The target was a glycoside hydrolase family 8 protein from Ruminiclostridium cellobioparum.

Target sequence: MLLIMVGRAEIDGENVNKKSNYMDRPFWQKAAGASRQYLHISCDKDTGMAPEYAEFDGTPKKLFRDFQFYSDAYRVAMNIGLDAAWFNKDASLGEIVDRLQVFFSENTTFGQYKAYTIKGEPFDEPAMHSVAIIATNAAGSLAARGKYRLQWVRDFWELPLRKGERRYYDNCLYFFCLLMLAGEYNMYI

Starting minibinder: MRVRFFSEEFLKKLKKVLADLFPDFGDPDDIEIKITRSRDPETGSRRLTFSVRFKKTGKTFTIILSS

Predicted structure:
Amino acid sequence: MLLIMVGRAEIDGENVNKKSNYMDRPFWQKAAGASRQYLHISCDKDTGMAPEYAEFDGTPKKLFRDFQFYSDAYRVAMNIGLDAAWFNKDASLGEIVDRLQVFFSENTTFGQYKAYTIKGEPFDEPAMHSVAIIATNAAGSLAARGKYRLQWVRDFWELPLRKGERRYYDNCLYFFCLLMLAGEYNMYI
Amino acid sequence: MRVRFFSEEFLKKLKKVLADLFPDFGDPDDIEIKITRSRDPETGSRRLTFSVRFKKTGKTFTIILSS
């Protein structure tokens, strides 16, 4: 969440804006740099999964529920993809998405996701937004360099919109990921 | 293969998503989309502009992706 806000603000700050009486470009660059460092700390070294809630030192924070990779954590892959496409300041962030894509490609059935610890251990709880997981993994391919990056984009391209009452979150992320890939992605599909 | 993301199929997908997100509307065929590529004259950043119009209501909005 924080990285995407800072990343968008850095791009929007250059192009939308508000050159006077706003925080200048060096401030936003420093904030984006701090967010990138936090992702290296908080995302798991084996799975690439970020916790939904974390302490300032990056360790997972337990609140009402024990789910670590769940809901808002799904957006981290999209944030890394956007950061790579718009700024390209830290190519090593793509390795986080590489690990995440490997986890889902090799340890799960497509579209049948659960809540997970950041170590990839499943709970007996379905993922709240499976379409968002797919869309954000595909957008993460803007940063990823691993063997599954193209397949995630293809799988997303074929993915139908979510139906039902909970579709708004998934379909909003579907929309943003579609635009991100359209603007920056040049690959065979 | 940028053609696939600016193809007729891409526009159909985008219209379906927009129709779902804006329920007052509901029909993808009532959505017009114009895609424009440019450069920001001040910064030189690449700019991708999506101009969206809902024909039935006349509502419009613009999405600008800039890098």

Every structure and outcome here was computed, and no binding was measured.

Round 1 tried p.Phe10Leu + p.Ser67Asn, which ranked about level with the starting parent sequence and was not kept. On the binder's first helix, Leu10 touched the same target residues as phenylalanine had: Trp157, Leu178 and Ala182. At the binder's tail, Asn67 retained serine's contact with target Trp86, reached Phe87, and added hydrogen bonds to Arg25 and the Trp86 backbone. The pose shifted, however, and binder Phe5 left target Tyr185, perhaps offsetting those additions.

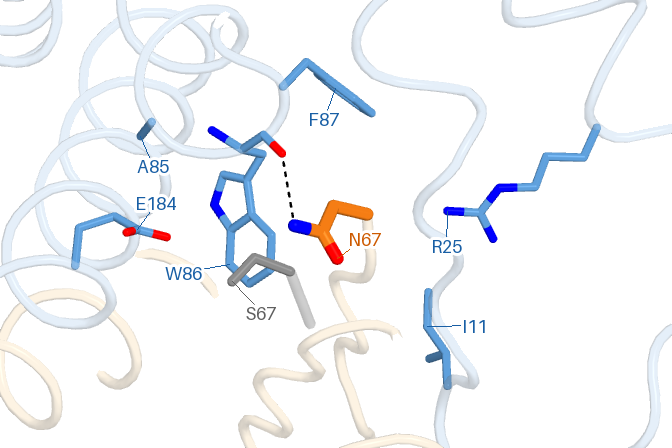
The p.Ser67Asn site near target Arg25, Trp86 and Phe87, with the old side chain gray, the new one orange and target residues blue. Dashes in these pictures mark polar contacts in a single prediction; the text goes by what most predictions agree on, which may be fewer bonds.

In round 2, p.Leu18Pro + p.Leu21Met + p.Ile63Glu scored below the parent sequence. All three original binder side chains had rested on target Phe175, with Leu21 also meeting Tyr168, Asn171 and Cys172. The variant could not be placed reliably. Proline disrupts helices and glutamate is costly to bury, so either could have contributed.

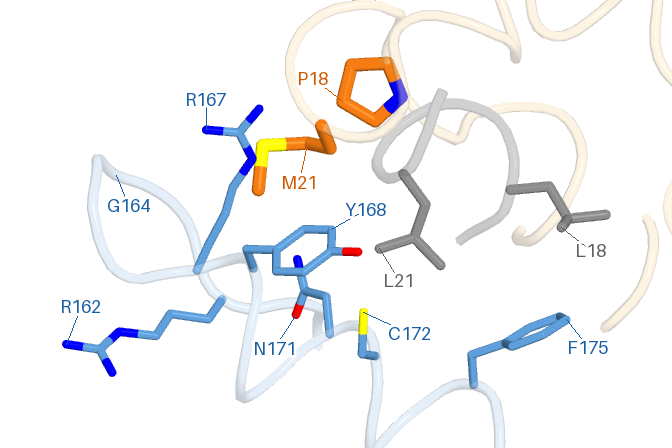
The p.Leu18Pro + p.Leu21Met variant laid onto the earlier pose, near target Tyr168, Asn171, Cys172 and Phe175.

Round 3 brought p.Ser66Ile, a predicted gain that became the parent sequence. Both residues, on the binder's third strand, only grazed target Trp86, while binder Arg46 lost its salt bridge to target Glu184 and binder Ser67 left Trp86. The contacts did not explain the gain, though isoleucine generally suits strands.

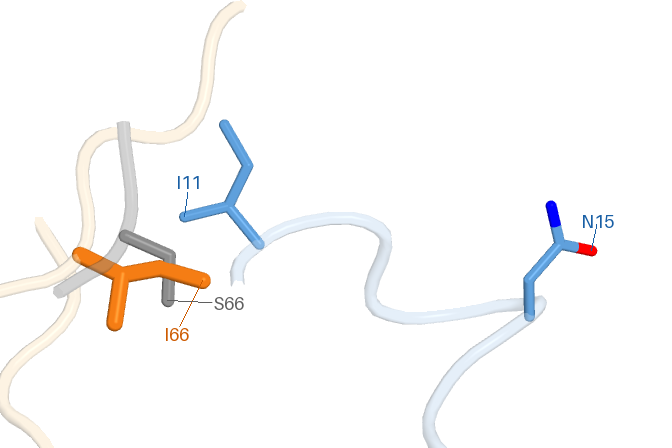
The p.Ser66Ile site with target Ile11 and Asn15.

The mutations of round 4, p.Lys13Glu + p.Leu18Arg + p.Ile66Thr, were predicted to weaken binding sharply. Binder Lys13 had lain against target Trp157 and hydrogen-bonded to its backbone, which glutamate is poorly equipped to do. Arg18 put a charge where leucine had met target Phe175, and Thr66 replaced the recently adopted isoleucine. No dependable pose emerged to separate these effects.

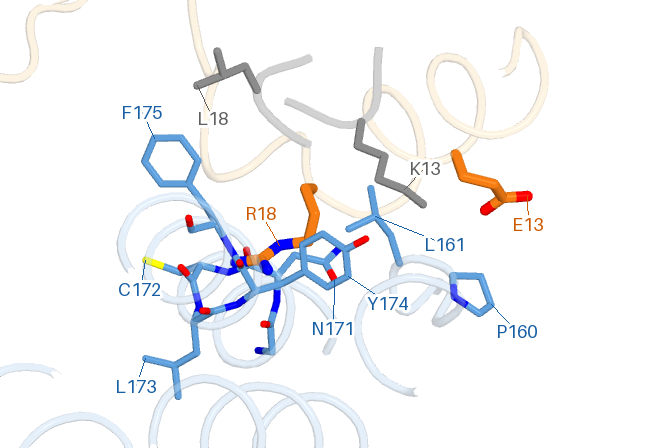
The p.Lys13Glu + p.Leu18Arg changes laid onto the earlier pose, near target Leu161, Tyr174 and Phe175.

Round 5 combined p.Glu9Gln + p.Lys13Arg + p.Leu14Lys and ranked far worse. Binder Glu9 and Lys13 had both engaged target Trp157, and their replacements were fairly conservative. Leu14 had sat against the target's hydrophobic Phe175, Leu178 and Leu179, making lysine there the likeliest culprit, although the variant's placement was too uncertain to check.

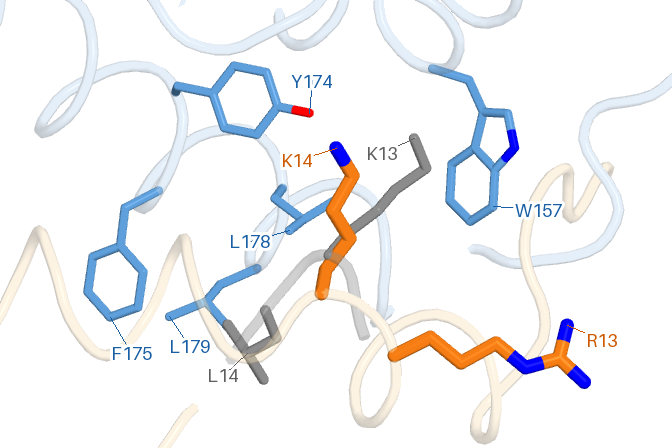
The p.Lys13Arg + p.Leu14Lys changes laid onto the earlier pose, near target Trp157, Phe175, Leu178 and Leu179.

With p.Phe10Leu + p.Leu14Phe, round 6 scored above the parent sequence and replaced it. Binder position 10 kept its partners, while Phe14 covered target Phe175, Leu178 and Leu179 and extended to Ala182. The pose shifted, and binder Arg37 gained hydrogen bonds to the target backbone at Ala182 and Gly183, though binder Glu9 lost its bond to Trp157. Moving the aromatic ring one helical turn may have filled this hydrophobic patch better, but neither mutation was tested alone.

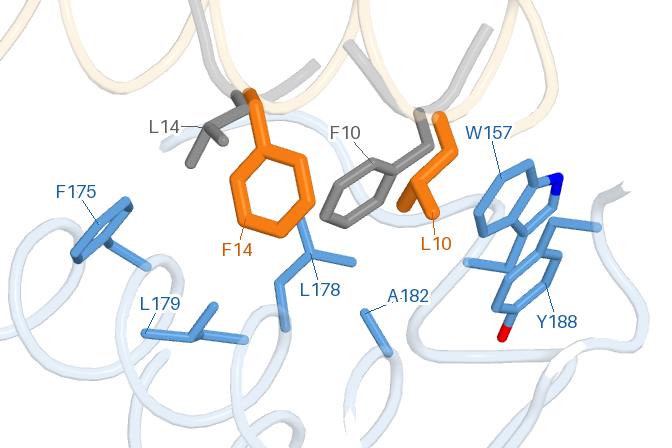
The p.Phe10Leu + p.Leu14Phe pair with target Trp157, Phe175, Leu178, Leu179 and Ala182.

Round 7 tested p.Arg47Lys, which left the ranking essentially unchanged and was set aside. Neither side chain, on the binder's second strand, touched the target consistently. In a shifted pose, binder Thr60, Thr62 and Ile64 paired backbone to backbone with target Asp12, Glu10 and Arg8, for no net predicted benefit.

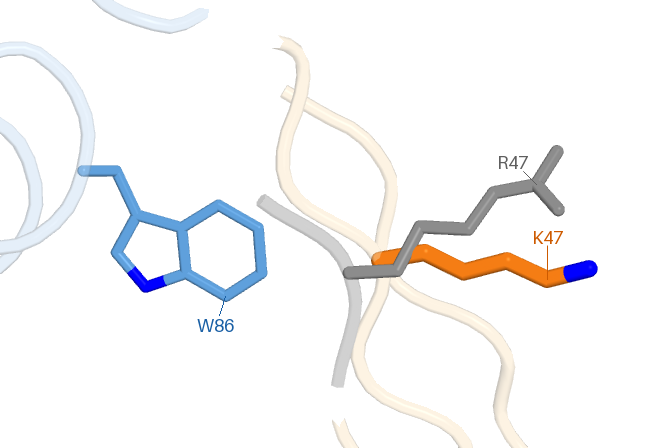
The p.Arg47Lys site near target Trp86, with the old binder laid onto the new pose.

For round 8, p.Phe6Met + p.Arg47Lys + p.Ser67Asn was predicted to strengthen binding, and all three were carried forward. Binder position 6 still lacked a steady partner, Lys47 now brushed target Trp86, and Asn67 touched both Trp86 and Phe87, where serine had reached only Trp86. The pose moved, and binder Arg37 lost its bond to target Ala182. Broader tail contact may have helped, but Asn67 had also appeared in a neutral round, so the credit remained with the combination.

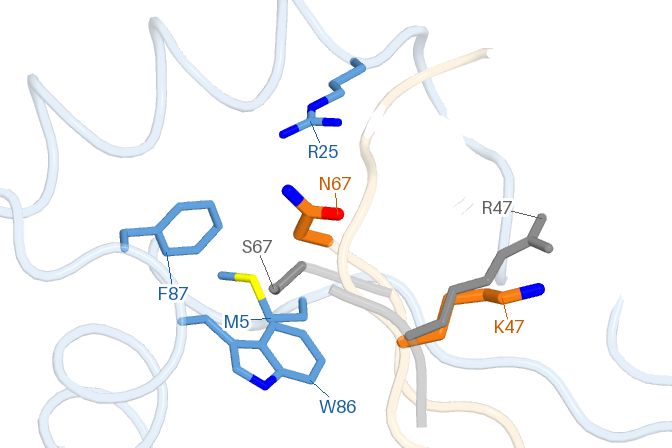
The p.Arg47Lys + p.Ser67Asn changes near target Arg25, Trp86 and Phe87, with the old binder laid onto the new pose.

Round 9 introduced p.Ile63Lys, a large predicted loss. Isoleucine on the binder's third strand had lain against target Phe175, and with lysine no credible pose was found. Together with the glutamate in round 2, this suggested that the site disfavored charge of either sign.

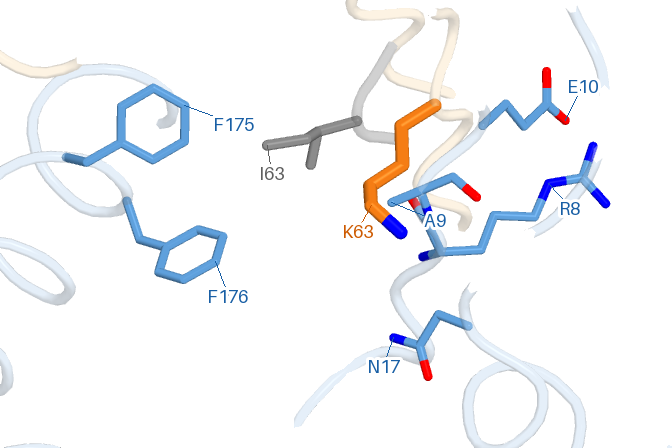
The p.Ile63Lys variant laid onto the earlier pose, near target Phe175 and Phe176.

In round 10, p.Lys13Phe + p.Leu21Ser + p.Arg37Glu scored far below the parent sequence, again without a trustworthy pose. Binder Phe13 could not supply lysine's hydrogen bond to target Trp157, Ser21 was much smaller than the leucine spanning target Tyr168 and Phe175, and Glu37 reversed a charge beside target Gly183. Any of these could have mattered.

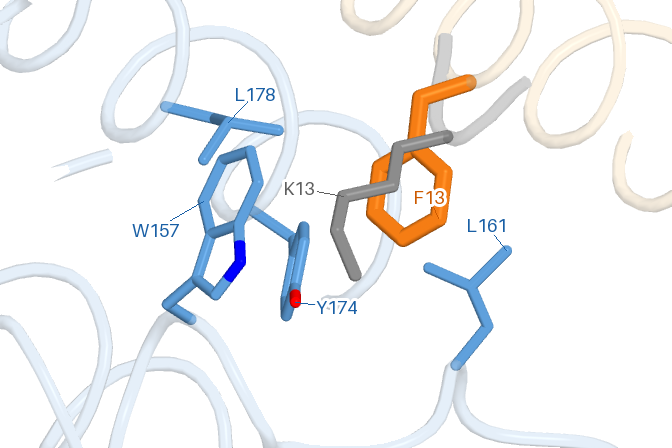
The p.Lys13Phe site with target Trp157, Leu161, Tyr174 and Leu178.

Round 11 made p.Asp20Gly, which ranked far worse. Aspartate on the binder's first helix had formed a salt bridge with target Arg167 and a hydrogen bond with Asn171; glycine managed only a backbone bond to Asn171. The pose shifted, bringing binder Lys13 to target Tyr174 and Leu178 but loosening contacts from binder Phe14, Val17 and Leu21. The missing charge pair, and glycine's poor fit in helices, probably accounted for the drop.

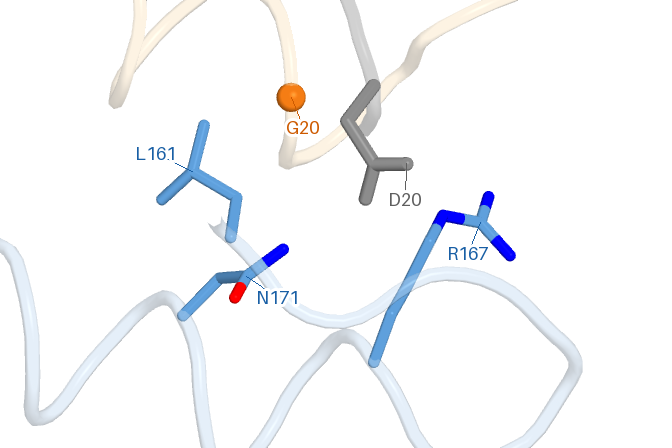
The p.Asp20Gly site with target Leu161, Arg167 and Asn171.

A predicted loss followed from round 12's p.Leu18Phe + p.Leu48Trp + p.Ile63Met. Binder Phe18 lost leucine's contact with target Phe175, whereas Met63 preserved its own. Trp48, on the second strand, stayed on target Trp86 but exchanged Leu179 for Leu82 and Met180. Despite new contacts elsewhere, the larger rings may have fitted the central patch less well.

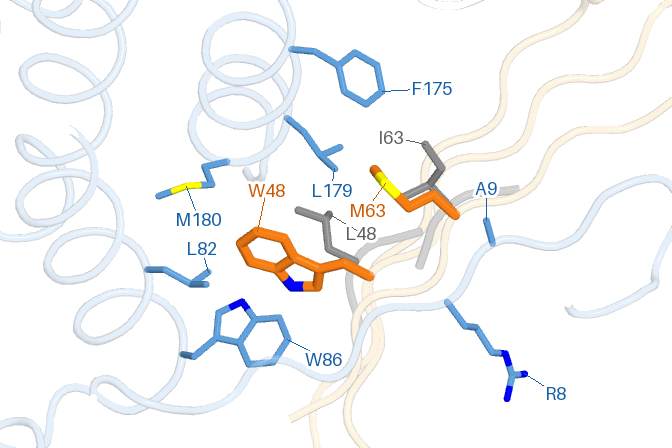
The p.Leu48Trp + p.Ile63Met changes with target Leu82, Trp86, Phe175, Leu179 and Met180.

Round 13 paired p.Asp20Asn + p.Ile64Val and was predicted to weaken binding greatly, leaving no reliable pose. Binder Ile64 had lain against target Arg8 and paired with its backbone, a bond valine could in principle retain. Asn20 kept aspartate's shape but lacked the charge for target Arg167. Alongside round 11, this pointed to the salt bridge, though a role for Val64 was not excluded.

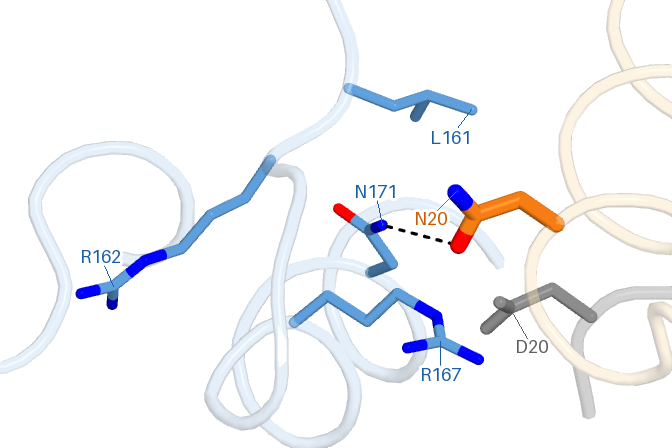
The p.Asp20Asn site with target Leu161, Arg167 and Asn171.

In round 14, p.Thr62Val + p.Ile63Val ranked worse. Binder position 62 lost its backbone bond to target Glu10, while Val63 still touched Phe175 with one carbon fewer. Looser strand pairing or thinner packing could have been responsible.

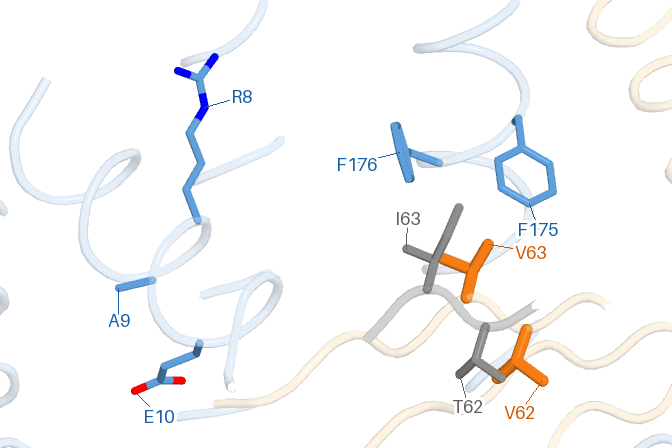
The p.Thr62Val + p.Ile63Val pair with target Arg8, Glu10 and Phe175.

Round 15's p.Ile35Leu + p.Phe61Leu + p.Leu65Ile scored above the parent sequence and was adopted. On the binder's strands, position 35 still skimmed target Leu179 and Ala182, now also Gly183; position 61 stayed in faint contact with Glu10 and Ile11; and position 65 remained on Trp86. Binder Thr60 gained a bond to the target Asp12 backbone, while binder Leu48 left Leu179. These small differences offered no clear explanation.

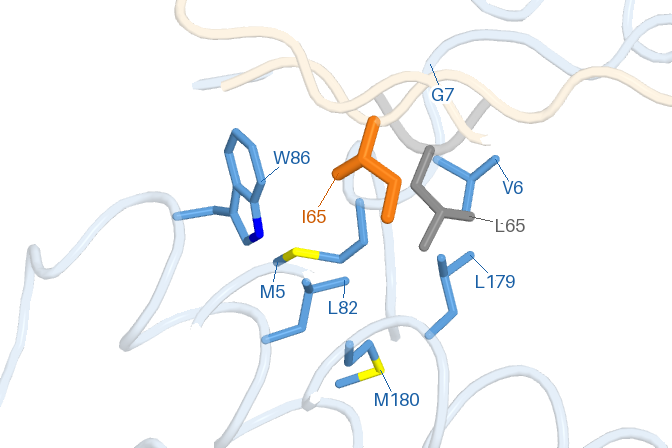
The p.Leu65Ile site with target Leu82, Trp86, Leu179 and Met180.

Round 16 tried p.Lys16Ile, another predicted gain, giving a new parent sequence. On the binder's first helix, isoleucine touched target Leu161 more lightly than lysine had, but binder Asp20 now settled against that leucine. The benefit may therefore have been indirect, through the fit of the neighboring helical turn.

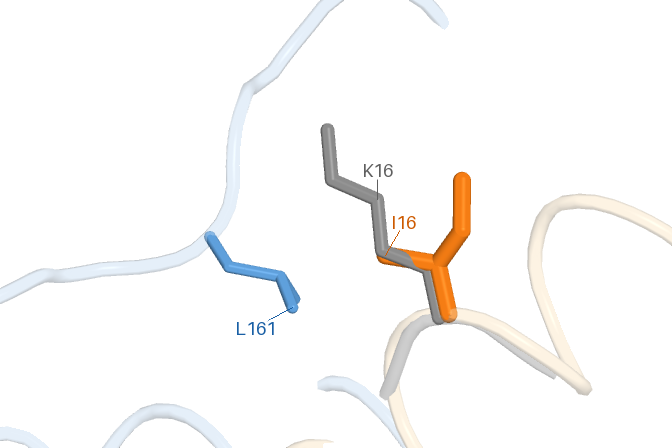
The p.Lys16Ile site with target Leu161.

In round 17, p.Ser51Asp scored far below the parent sequence. Neither residue, on the binder's second strand, made steady contact with the target. Yet the pose shifted: binder Ile65 moved from target Trp86 to Leu179, and binder Asn67 lost its bond to the Trp86 backbone. Aspartate is a poor strand former and may have disturbed the sheet presenting those residues.

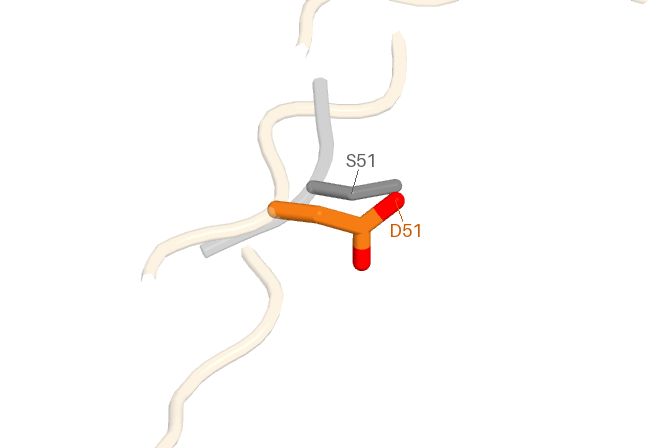
The p.Ser51Asp site, with no target residue close enough to be drawn.

The best design was thus the one from round 16, carrying the mutations of rounds 3, 6, 8, 15 and 16. It ranked far better than the start and had a confidently predicted interface.

Final sequence: MRVRFMSEELLKKFKIVLADLFPDFGDPDDIEIKLTRSRDPETGSRKLTFSVRFKKTGKTLTIIIIN

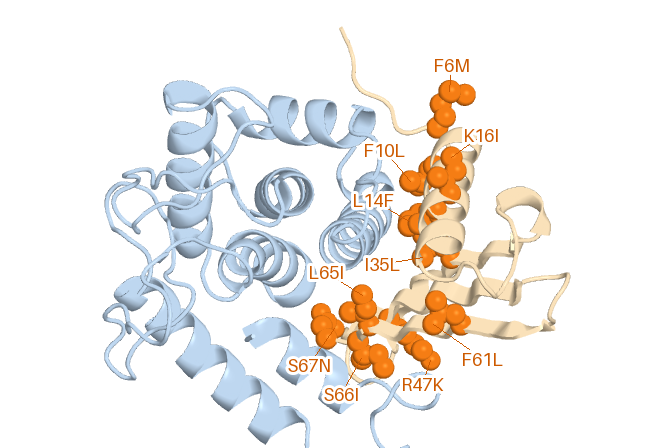
The final complex, with the target pale blue, the binder pale orange and side chains that differ from the start as orange spheres.

The predictions favored hydrophobic cover for target Phe175, Leu178, Leu179 and Ala182, supplied by binder Leu10, Phe14, Val17, Leu18 and Leu21 on the helix and Leu48, Phe50 and Ile63 on the sheet. Around that core, they favored a negative charge at binder position 20 for target Arg167, and retained Lys13 against target Trp157. Binder Ile65 and Asn67 covered target Trp86, while binder Arg37 and Arg46 bonded to the target's backbone, with Arg46 also pairing with target Glu184.

The clearest things to avoid, each a predicted loss on its own, were lysine at binder position 63, glycine at 20 and aspartate at 51. Evidence from combined mutations also argued against charge at 14 or 18, larger rings at 18 and 48, and replacing Lys13 or Leu21.